# Antibody Fv mutations against an archaeal Lrp-family DNA-binding transcriptional regulator

Target sequence: MSVGFVLINVTPGKERDVFDLLLKEPDIPEIYPLFGEYDLIAKVMVKDFDQLSDIVFNRIRKINGVTDTKTLTGGKF

Starting Fv, with heavy (HC) and light (LC) chains each numbered sequentially: VH: QVQLQESGPGLVKPSQTLSLTCSFSGFSLSESYHAVGWIRQPSGKGLEWLAHISYNDVKYYNPSLKSRLTISKDTSKNQVSLKITSVTAADTAVYFCAHRDYFRGNLDYWGQGTLVTVSS VL: DIQMTQSTSSLSASVGDRVTITCRASQSIRNKLNWYQQKPGKAVKLLIYYASILQSGVPSRFSGSGSGTDYTLTISSLQQEDFATYFCQQRFSVALTFGQGTKLEIK

Structure prediction before any mutation:
Amino acid sequence: MSVGFVLINVTPGKERDVFDLLLKEPDIPEIYPLFGEYDLIAKVMVKDFDQLSDIVFNRIRKINGVTDTKTLTGGKF
Amino acid sequence: QVQLQESGPGLVKPSQTLSLTCSFSGFSLSESYHAVGWIRQPSGKGLEWLAHISYNDVKYYNPSLKSRLTISKDTSKNQVSLKITSVTAADTAVYFCAHRDYFRGNLDYWGQGTLVTVSS
Amino acid sequence: DIQMTQSTSSLSASVGDRVTITCRASQSIRNKLNWYQQKPGKAVKLLIYYASILQSGVPSRFSGSGSGTDYTLTISSLQQEDFATYFCQQRFSVALTFGQGTKLEIK
């Protein structure tokens, strides 16, 4: 298993709703609200970069209220 | 209803440590996703953010003042404290504490402020 | 640090006037911009967050606009109770910074 981190921005007023949806994702063991440029950070457990890309584009970015994301990967993929 | 109240020494001599306490009600730092911050205002001047502390004890400091600042909390007393070491006349200001909502990041409730004068 | 500039430190106006206060950030802050009202001896009040969203309980004569680096606060018809100092503040970075303030005075 490999780890990706996804920074997430949210439409104002939907911060808690998006947080709660991401808490239920089995591939996202950790999610935290942030101060700063991004509103949330999610730790994503994946097999490889293809799975990380699929989770980001087809699950996280599809959530109503997610406005943009930035993916950070470790050197251990 | 969220309320915050600052308390401080009023007068502090140069080179001493300034200690401030924020007492609050209407939320607890034992509850997730709350933070309390400190902001100051020198007479006739703008607002300067100093620090804030989160429910999970993560601390954030103004980088220009970080070496002189210590923020801490006492969750059981609903209090947050700020210490400023080696004070000078430039630290004379009204000091405010404020609640910060984690999900929107706003300083949404403020105390009325307490004046601290640094004088010989 | 992100510098916030309010180029006007003091502004004179009459009751009923439309007033606009400007704020410029030293870099794009993606609408993570708040406006605050300060009156002497009173707690500071949040008026507007995310550049344009009115805080609950704030009168509708207050509005905010802008994007990127340039933001404005507008009071559409000034009331007696609106004479105060107004500060913009960015929350784009972890280190919060405020504009210098614009004092709105009775003409």

All structures and binding effects here were computed, and none was measured.

## Step 1: HC Y102F and LC F92W

With HC Y102F and LC F92W, predicted affinity was lower than for the starting Fv, which remained the reference. Without its hydroxyl, HC residue 102 kept target P33 but lost F35, and HC A35 and H52 also left F35. The larger LC W92 moved its backbone hydrogen bond from target E37 to G36. Poorer burial of target F35 may explain the loss.

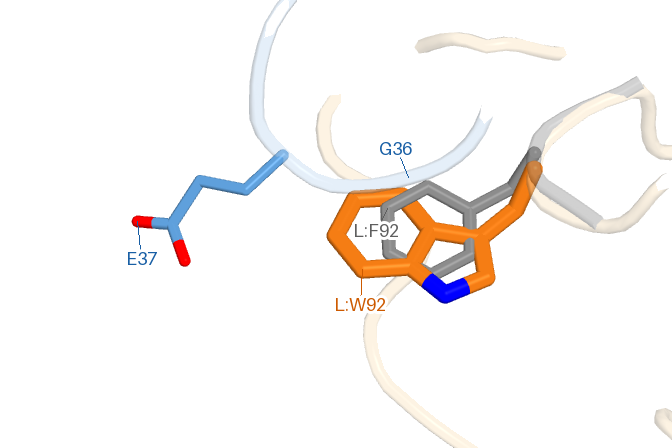
LC F92W by target G36 and E37, with the old binder laid onto the new pose (old side chain gray, new orange, target blue). Dashes in these pictures mark polar contacts in a single prediction; the text counts only contacts that most of the models share.

## Step 2: HC Y33I and HC R104N

Computed binding went down with HC Y33I and R104N, and neither was kept. The HC Y33 ring had rested against target F19 and P33, whereas isoleucine only grazed target R16. HC N104 gave up the salt bridge to target E15. This step could not separate the two effects.

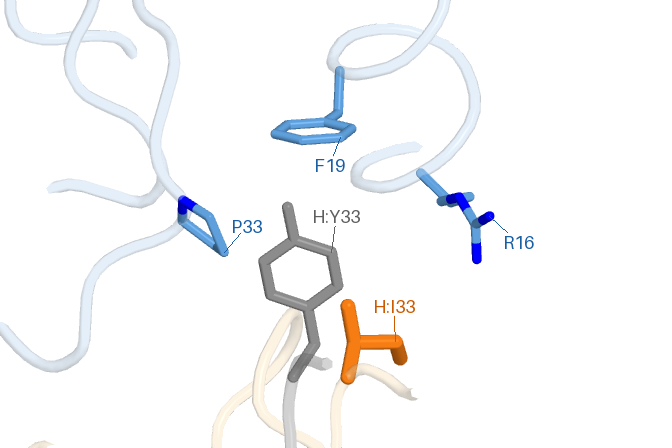
HC Y33I with target R16, F19 and P33.

## Step 3: LC K32Y and LC R91L

The LC K32Y and R91L variant was predicted to bind far more weakly and was dropped. Both original residues formed salt bridges with target D39, and LC K32 also hydrogen-bonded to target N9 and the G36 and E37 backbone. The variant could not be placed reliably, but removing both positive charges beside an acidic loop was a likely cause.

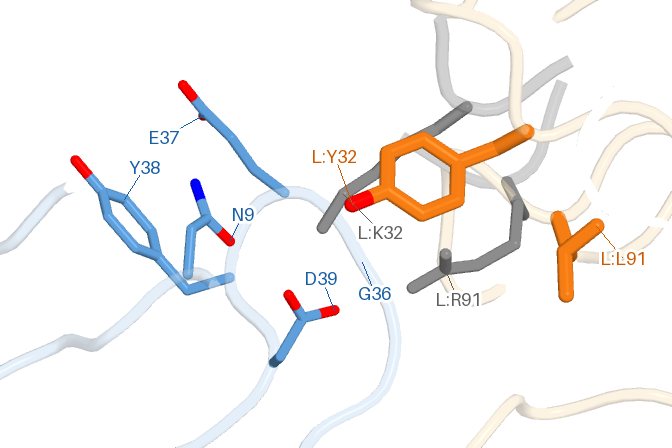
LC K32Y and R91L with target N9 and G36 to D39.

## Step 4: HC R100N and HC D101L

HC R100N with D101L gave much lower predicted affinity, so the reference stood. HC R100 had lain against target F35, which HC D101 only brushed. No dependable complex emerged to explain the drop, though replacing two charged residues might have altered the shape of CDR-H3.

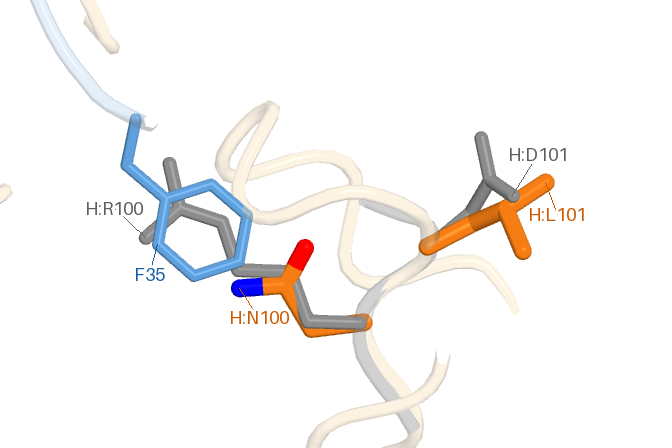
HC R100N and D101L near target F35, with the variant laid onto the earlier pose.

## Step 5: LC K32Q and LC S93T

LC K32Q and S93T lowered computed binding and were discarded. Neutral LC Q32 kept neither the lysine's salt bridge nor its hydrogen bonds, and LC T93, like the serine, hardly met the target. The pose shifted: LC R30 reached the backbone of target G36 and E37, while HC Y33 left target P33 and HC A35 and H52 left F35. This again suggested that the lysine mattered.

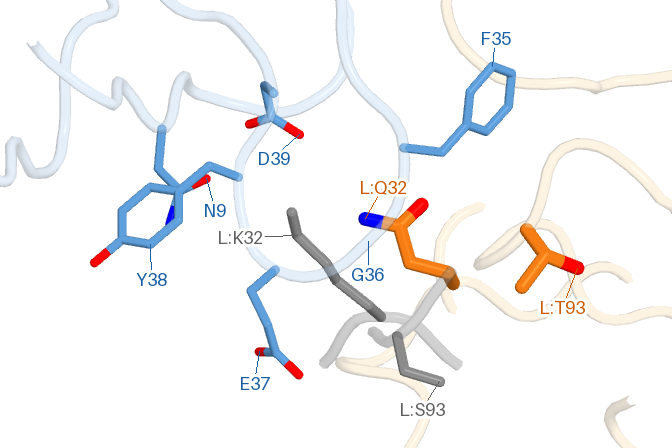
LC K32Q and S93T with target N9 and F35 to D39.

## Step 6: HC R100G and LC Y50W

Predicted affinity was about unchanged with HC R100G and LC Y50W, which were not adopted. Glycine lost the contact with target F35, while the broader LC W50 covered target E15 and D39 as well as P12. In a shifted pose, LC R30 gained polar contacts with target N9, E37 and D39, but HC packing around target P33 and F35 thinned. Gains and losses may have cancelled.

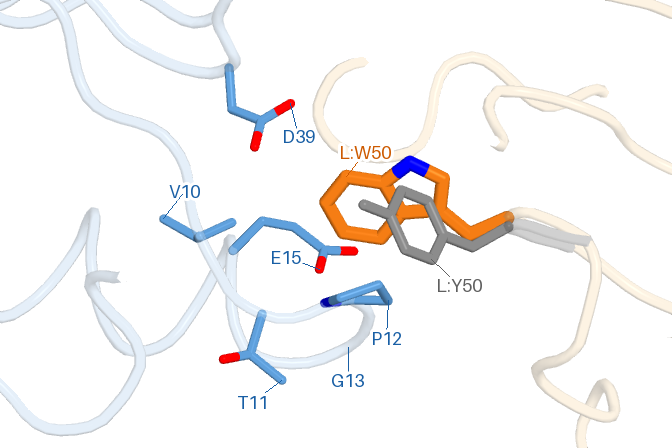
LC Y50W near target P12, E15 and D39, with the old binder laid onto the new pose.

## Step 7: HC Y60W and HC R104Q

HC Y60W and R104Q left computed binding roughly level, and the reference stayed. HC W60 did not keep the tyrosine's contact with target F35, and HC Q104 only skimmed target G13 and E15. Neither that tyrosine contact nor the arginine's salt bridge appeared essential.

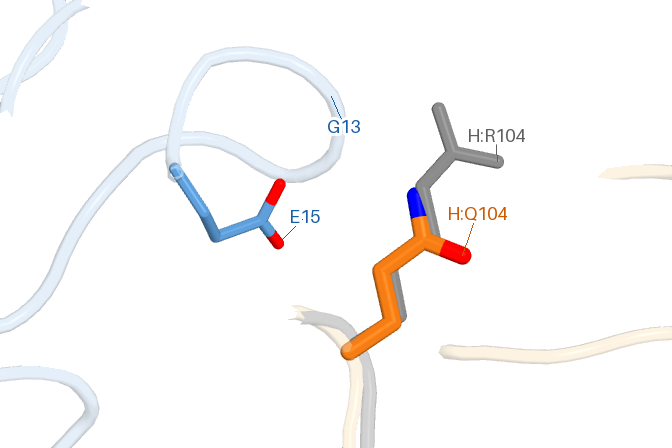
HC R104Q beside target G13 and E15.

## Step 8: HC E31T and HC H34V

With HC E31T and H34V, the Fv was predicted to bind far more tightly and became the reference. Neither CDR-H1 position consistently touched the target, before or after. Elsewhere, HC Y102 gained contact with target L34, and LC R30 lost its salt bridge to target D68. These contacts hardly explained so large a gain; one or both mutations may have settled the neighboring loops.

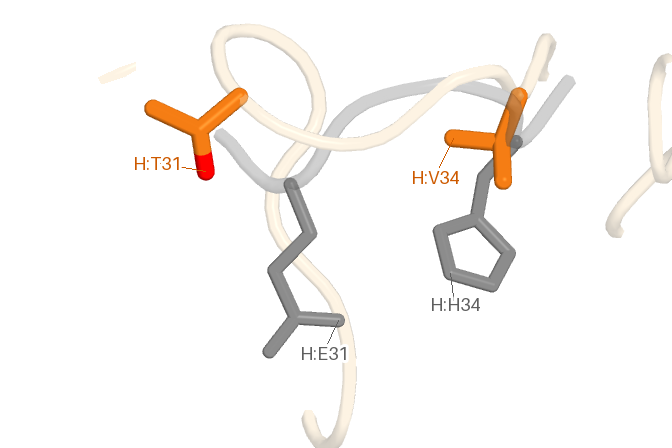
HC E31T and H34V, with no target residue close enough to draw.

## Step 9: HC A35V and HC Y102I

Computed binding went down sharply with HC A35V and Y102I, and both were dropped. HC V35 still met target F35. HC I102 kept target P33 and F35 but lost L34, and HC Y33 came away from P33. Branched side chains may have fitted this patch less well than a small alanine and a flat ring.

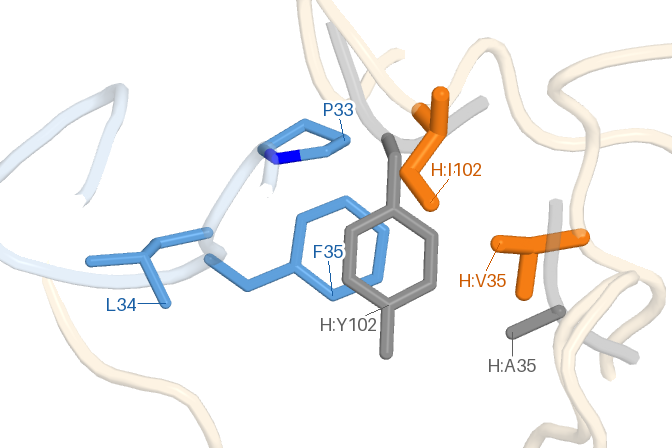
HC Y102I and A35V with target P33, L34 and F35.

## Step 10: HC A35L and HC R104E

Predicted affinity was far lower for HC A35L with R104E, so neither was retained. HC E104 put a negative charge beside target E15, probably turning attraction into repulsion. HC L35 stayed on target F35, but its bulk may have displaced neighbors: HC Y33 lost target P33, and HC Y102 lost L34. The LC F92 backbone hydrogen bond also moved from target E37 to G36.

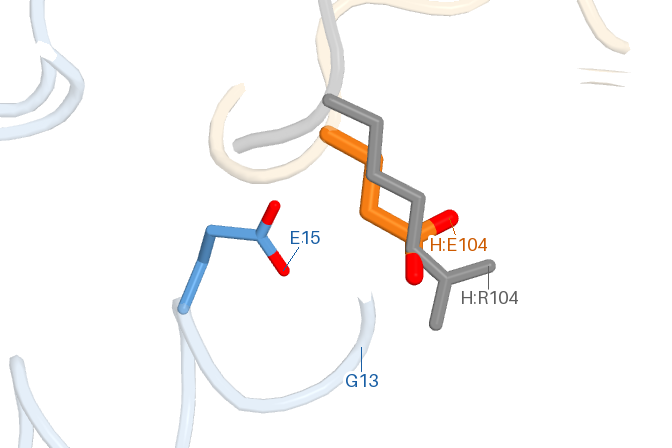
HC R104E beside target G13 and E15.

## Step 11: HC Y33I and HC F103R

The variant carrying HC Y33I and F103R was predicted to bind much more weakly and was set aside. Both rings had covered target F19 and P33, with HC F103 also lying along target E15 and R16. The new pose was too uncertain to interpret. Plausibly, the nonpolar patch lost its cover, and arginine was unwelcome near target R16.

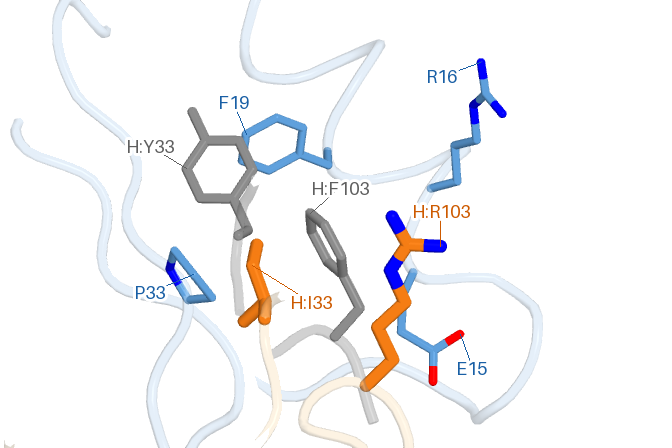
HC F103R and Y33I with target E15, R16, F19 and P33.

## Step 12: HC F103V and HC G105Y

HC F103V and G105Y reduced predicted affinity and were not kept. The smaller HC V103 no longer reached target P33. HC Y105 lay across target P33 to F35 and hydrogen-bonded to the P33 backbone. The pose shifted, however, taking HC A35 and R100 off target F35 and HC Y102 off L34. The new contacts apparently did not repay those lost.

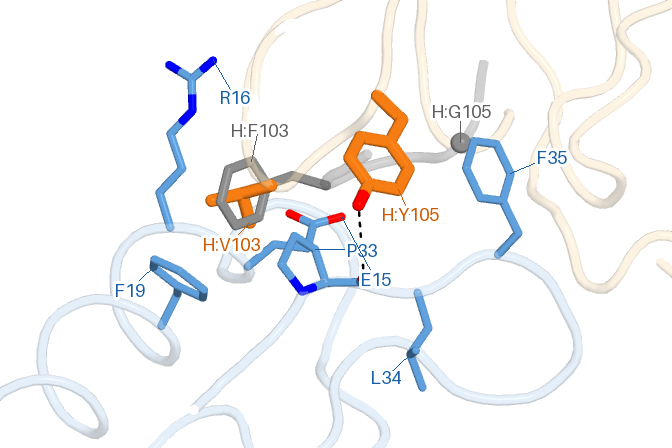
HC F103V and G105Y with target E15, R16, F19 and P33 to F35.

## Step 13: HC R104G and LC I29V

Computed binding went up with HC R104G and LC I29V, and both entered the reference. Glycine traded the salt bridge to target E15 for a faint contact, while LC residue 29 had no lasting target contact in either form. The contacts did not explain the gain. Glycine may have eased the CDR-H3 turn, or valine may have adjusted CDR-L1.

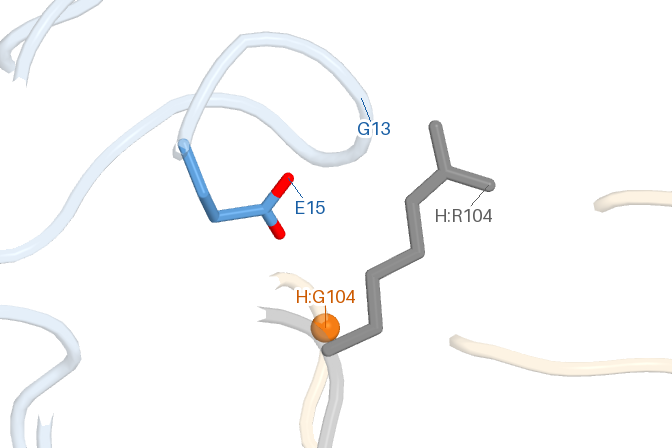
HC R104G beside target G13 and E15.

## Step 14: HC F103D and HC G104N

HC F103D and G104N made predicted affinity much lower and were rejected. No trustworthy pose was found. Aspartate removed the ring that covered target F19 and P33 and probably brought a like charge near target E15. Losing the flexibility of HC G104 could also have contributed.

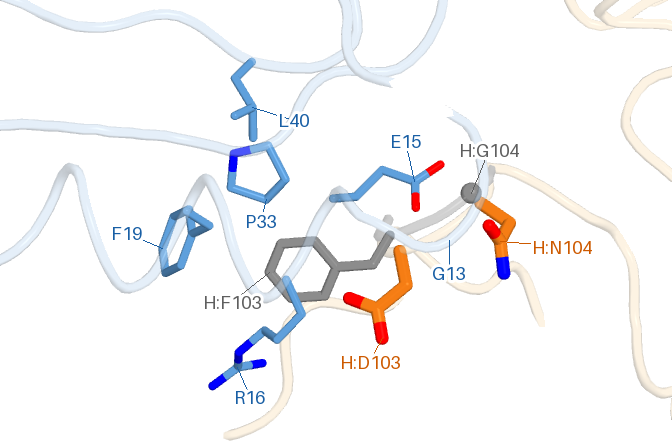
HC F103D and G104N near target E15, R16, F19 and P33.

## Step 15: HC R100L and LC V94T

With HC R100L and LC V94T, computed binding fell steeply, leaving the reference in place. HC L100 still touched target F35, and LC T94 and L96 closed onto that ring as HC A35 left it. These contacts did not account for the size of the drop.

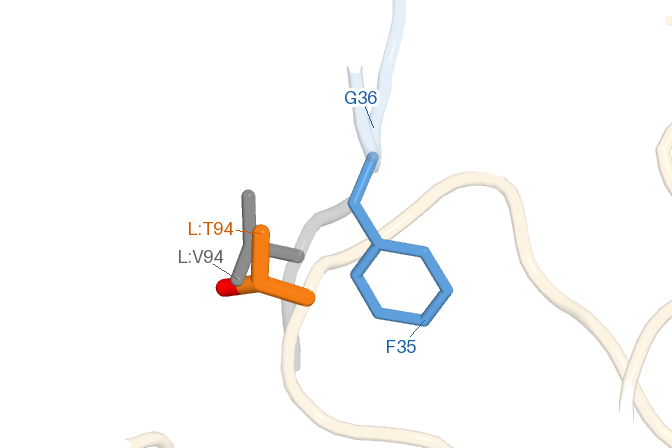
LC V94T with target F35 and G36.

## Step 16: HC Y102P and LC S93K

The HC Y102P and LC S93K variant was predicted to bind far more weakly and was not carried forward. Proline only grazed target P33 and F35, where tyrosine had spanned P33 to F35, and it may also have bent the loop. LC K93 gained a salt bridge to target E37, and LC R91 a hydrogen bond to the target G36 backbone, seemingly too little to compensate.

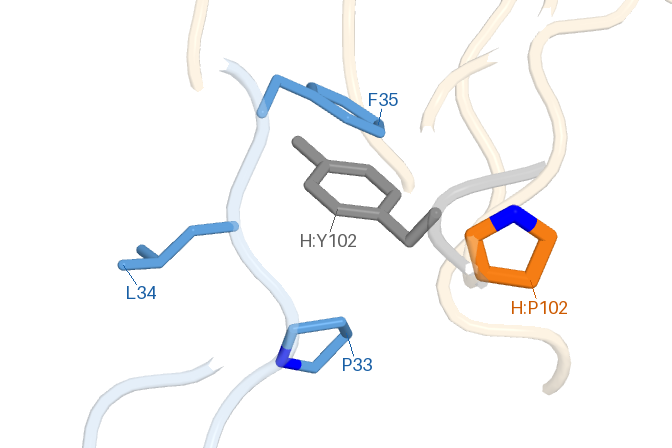
HC Y102P with target P33, L34 and F35.

## Final design: HC E31T, H34V and R104G with LC I29V

The best design overall came from step 13: VH: QVQLQESGPGLVKPSQTLSLTCSFSGFSLSTSYVAVGWIRQPSGKGLEWLAHISYNDVKYYNPSLKSRLTISKDTSKNQVSLKITSVTAADTAVYFCAHRDYFGGNLDYWGQGTLVTVSS VL: DIQMTQSTSSLSASVGDRVTITCRASQSVRNKLNWYQQKPGKAVKLLIYYASILQSGVPSRFSGSGSGTDYTLTISSLQQEDFATYFCQQRFSVALTFGQGTKLEIK

It was predicted to bind far more tightly than the starting Fv, and its interface was modelled with confidence. Its mutations came in pairs, so none could be credited alone.

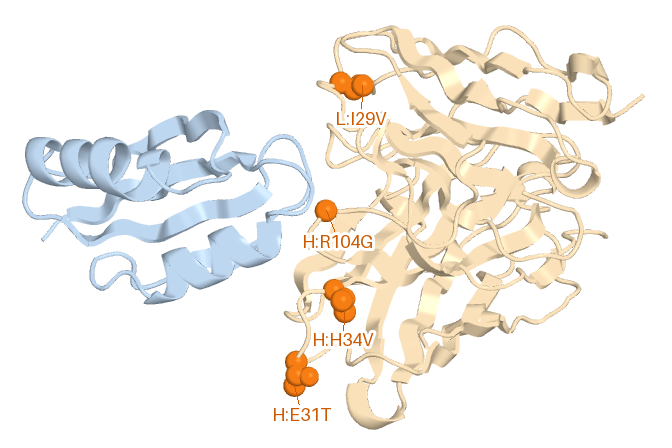
The final complex, with the target pale blue, the binder pale orange and the mutated side chains as orange spheres.

## What the predictions favored

On the HC, the predictions favored aromatic rings at Y33 and F103 over target F19 and P33, and Y102 along target P33 to F35. Target F35 was also flanked by a small HC A35 and by HC R100. On the LC, they favored positive K32 and R91 beside target D39, with F92 hydrogen-bonded to the target E37 backbone and Y50 and I53 against target P12.

Predicted gains came from around these contacts: threonine and valine at HC 31 and 34, and glycine at HC 104 with valine at LC 29. The paired results argued against removing the rings at HC 33, 102 and 103, enlarging HC 35, neutralizing the LC charges near target D39, or placing an acid beside target E15. Added contacts did not raise predicted affinity when they came at the expense of existing packing on target P33 to F35.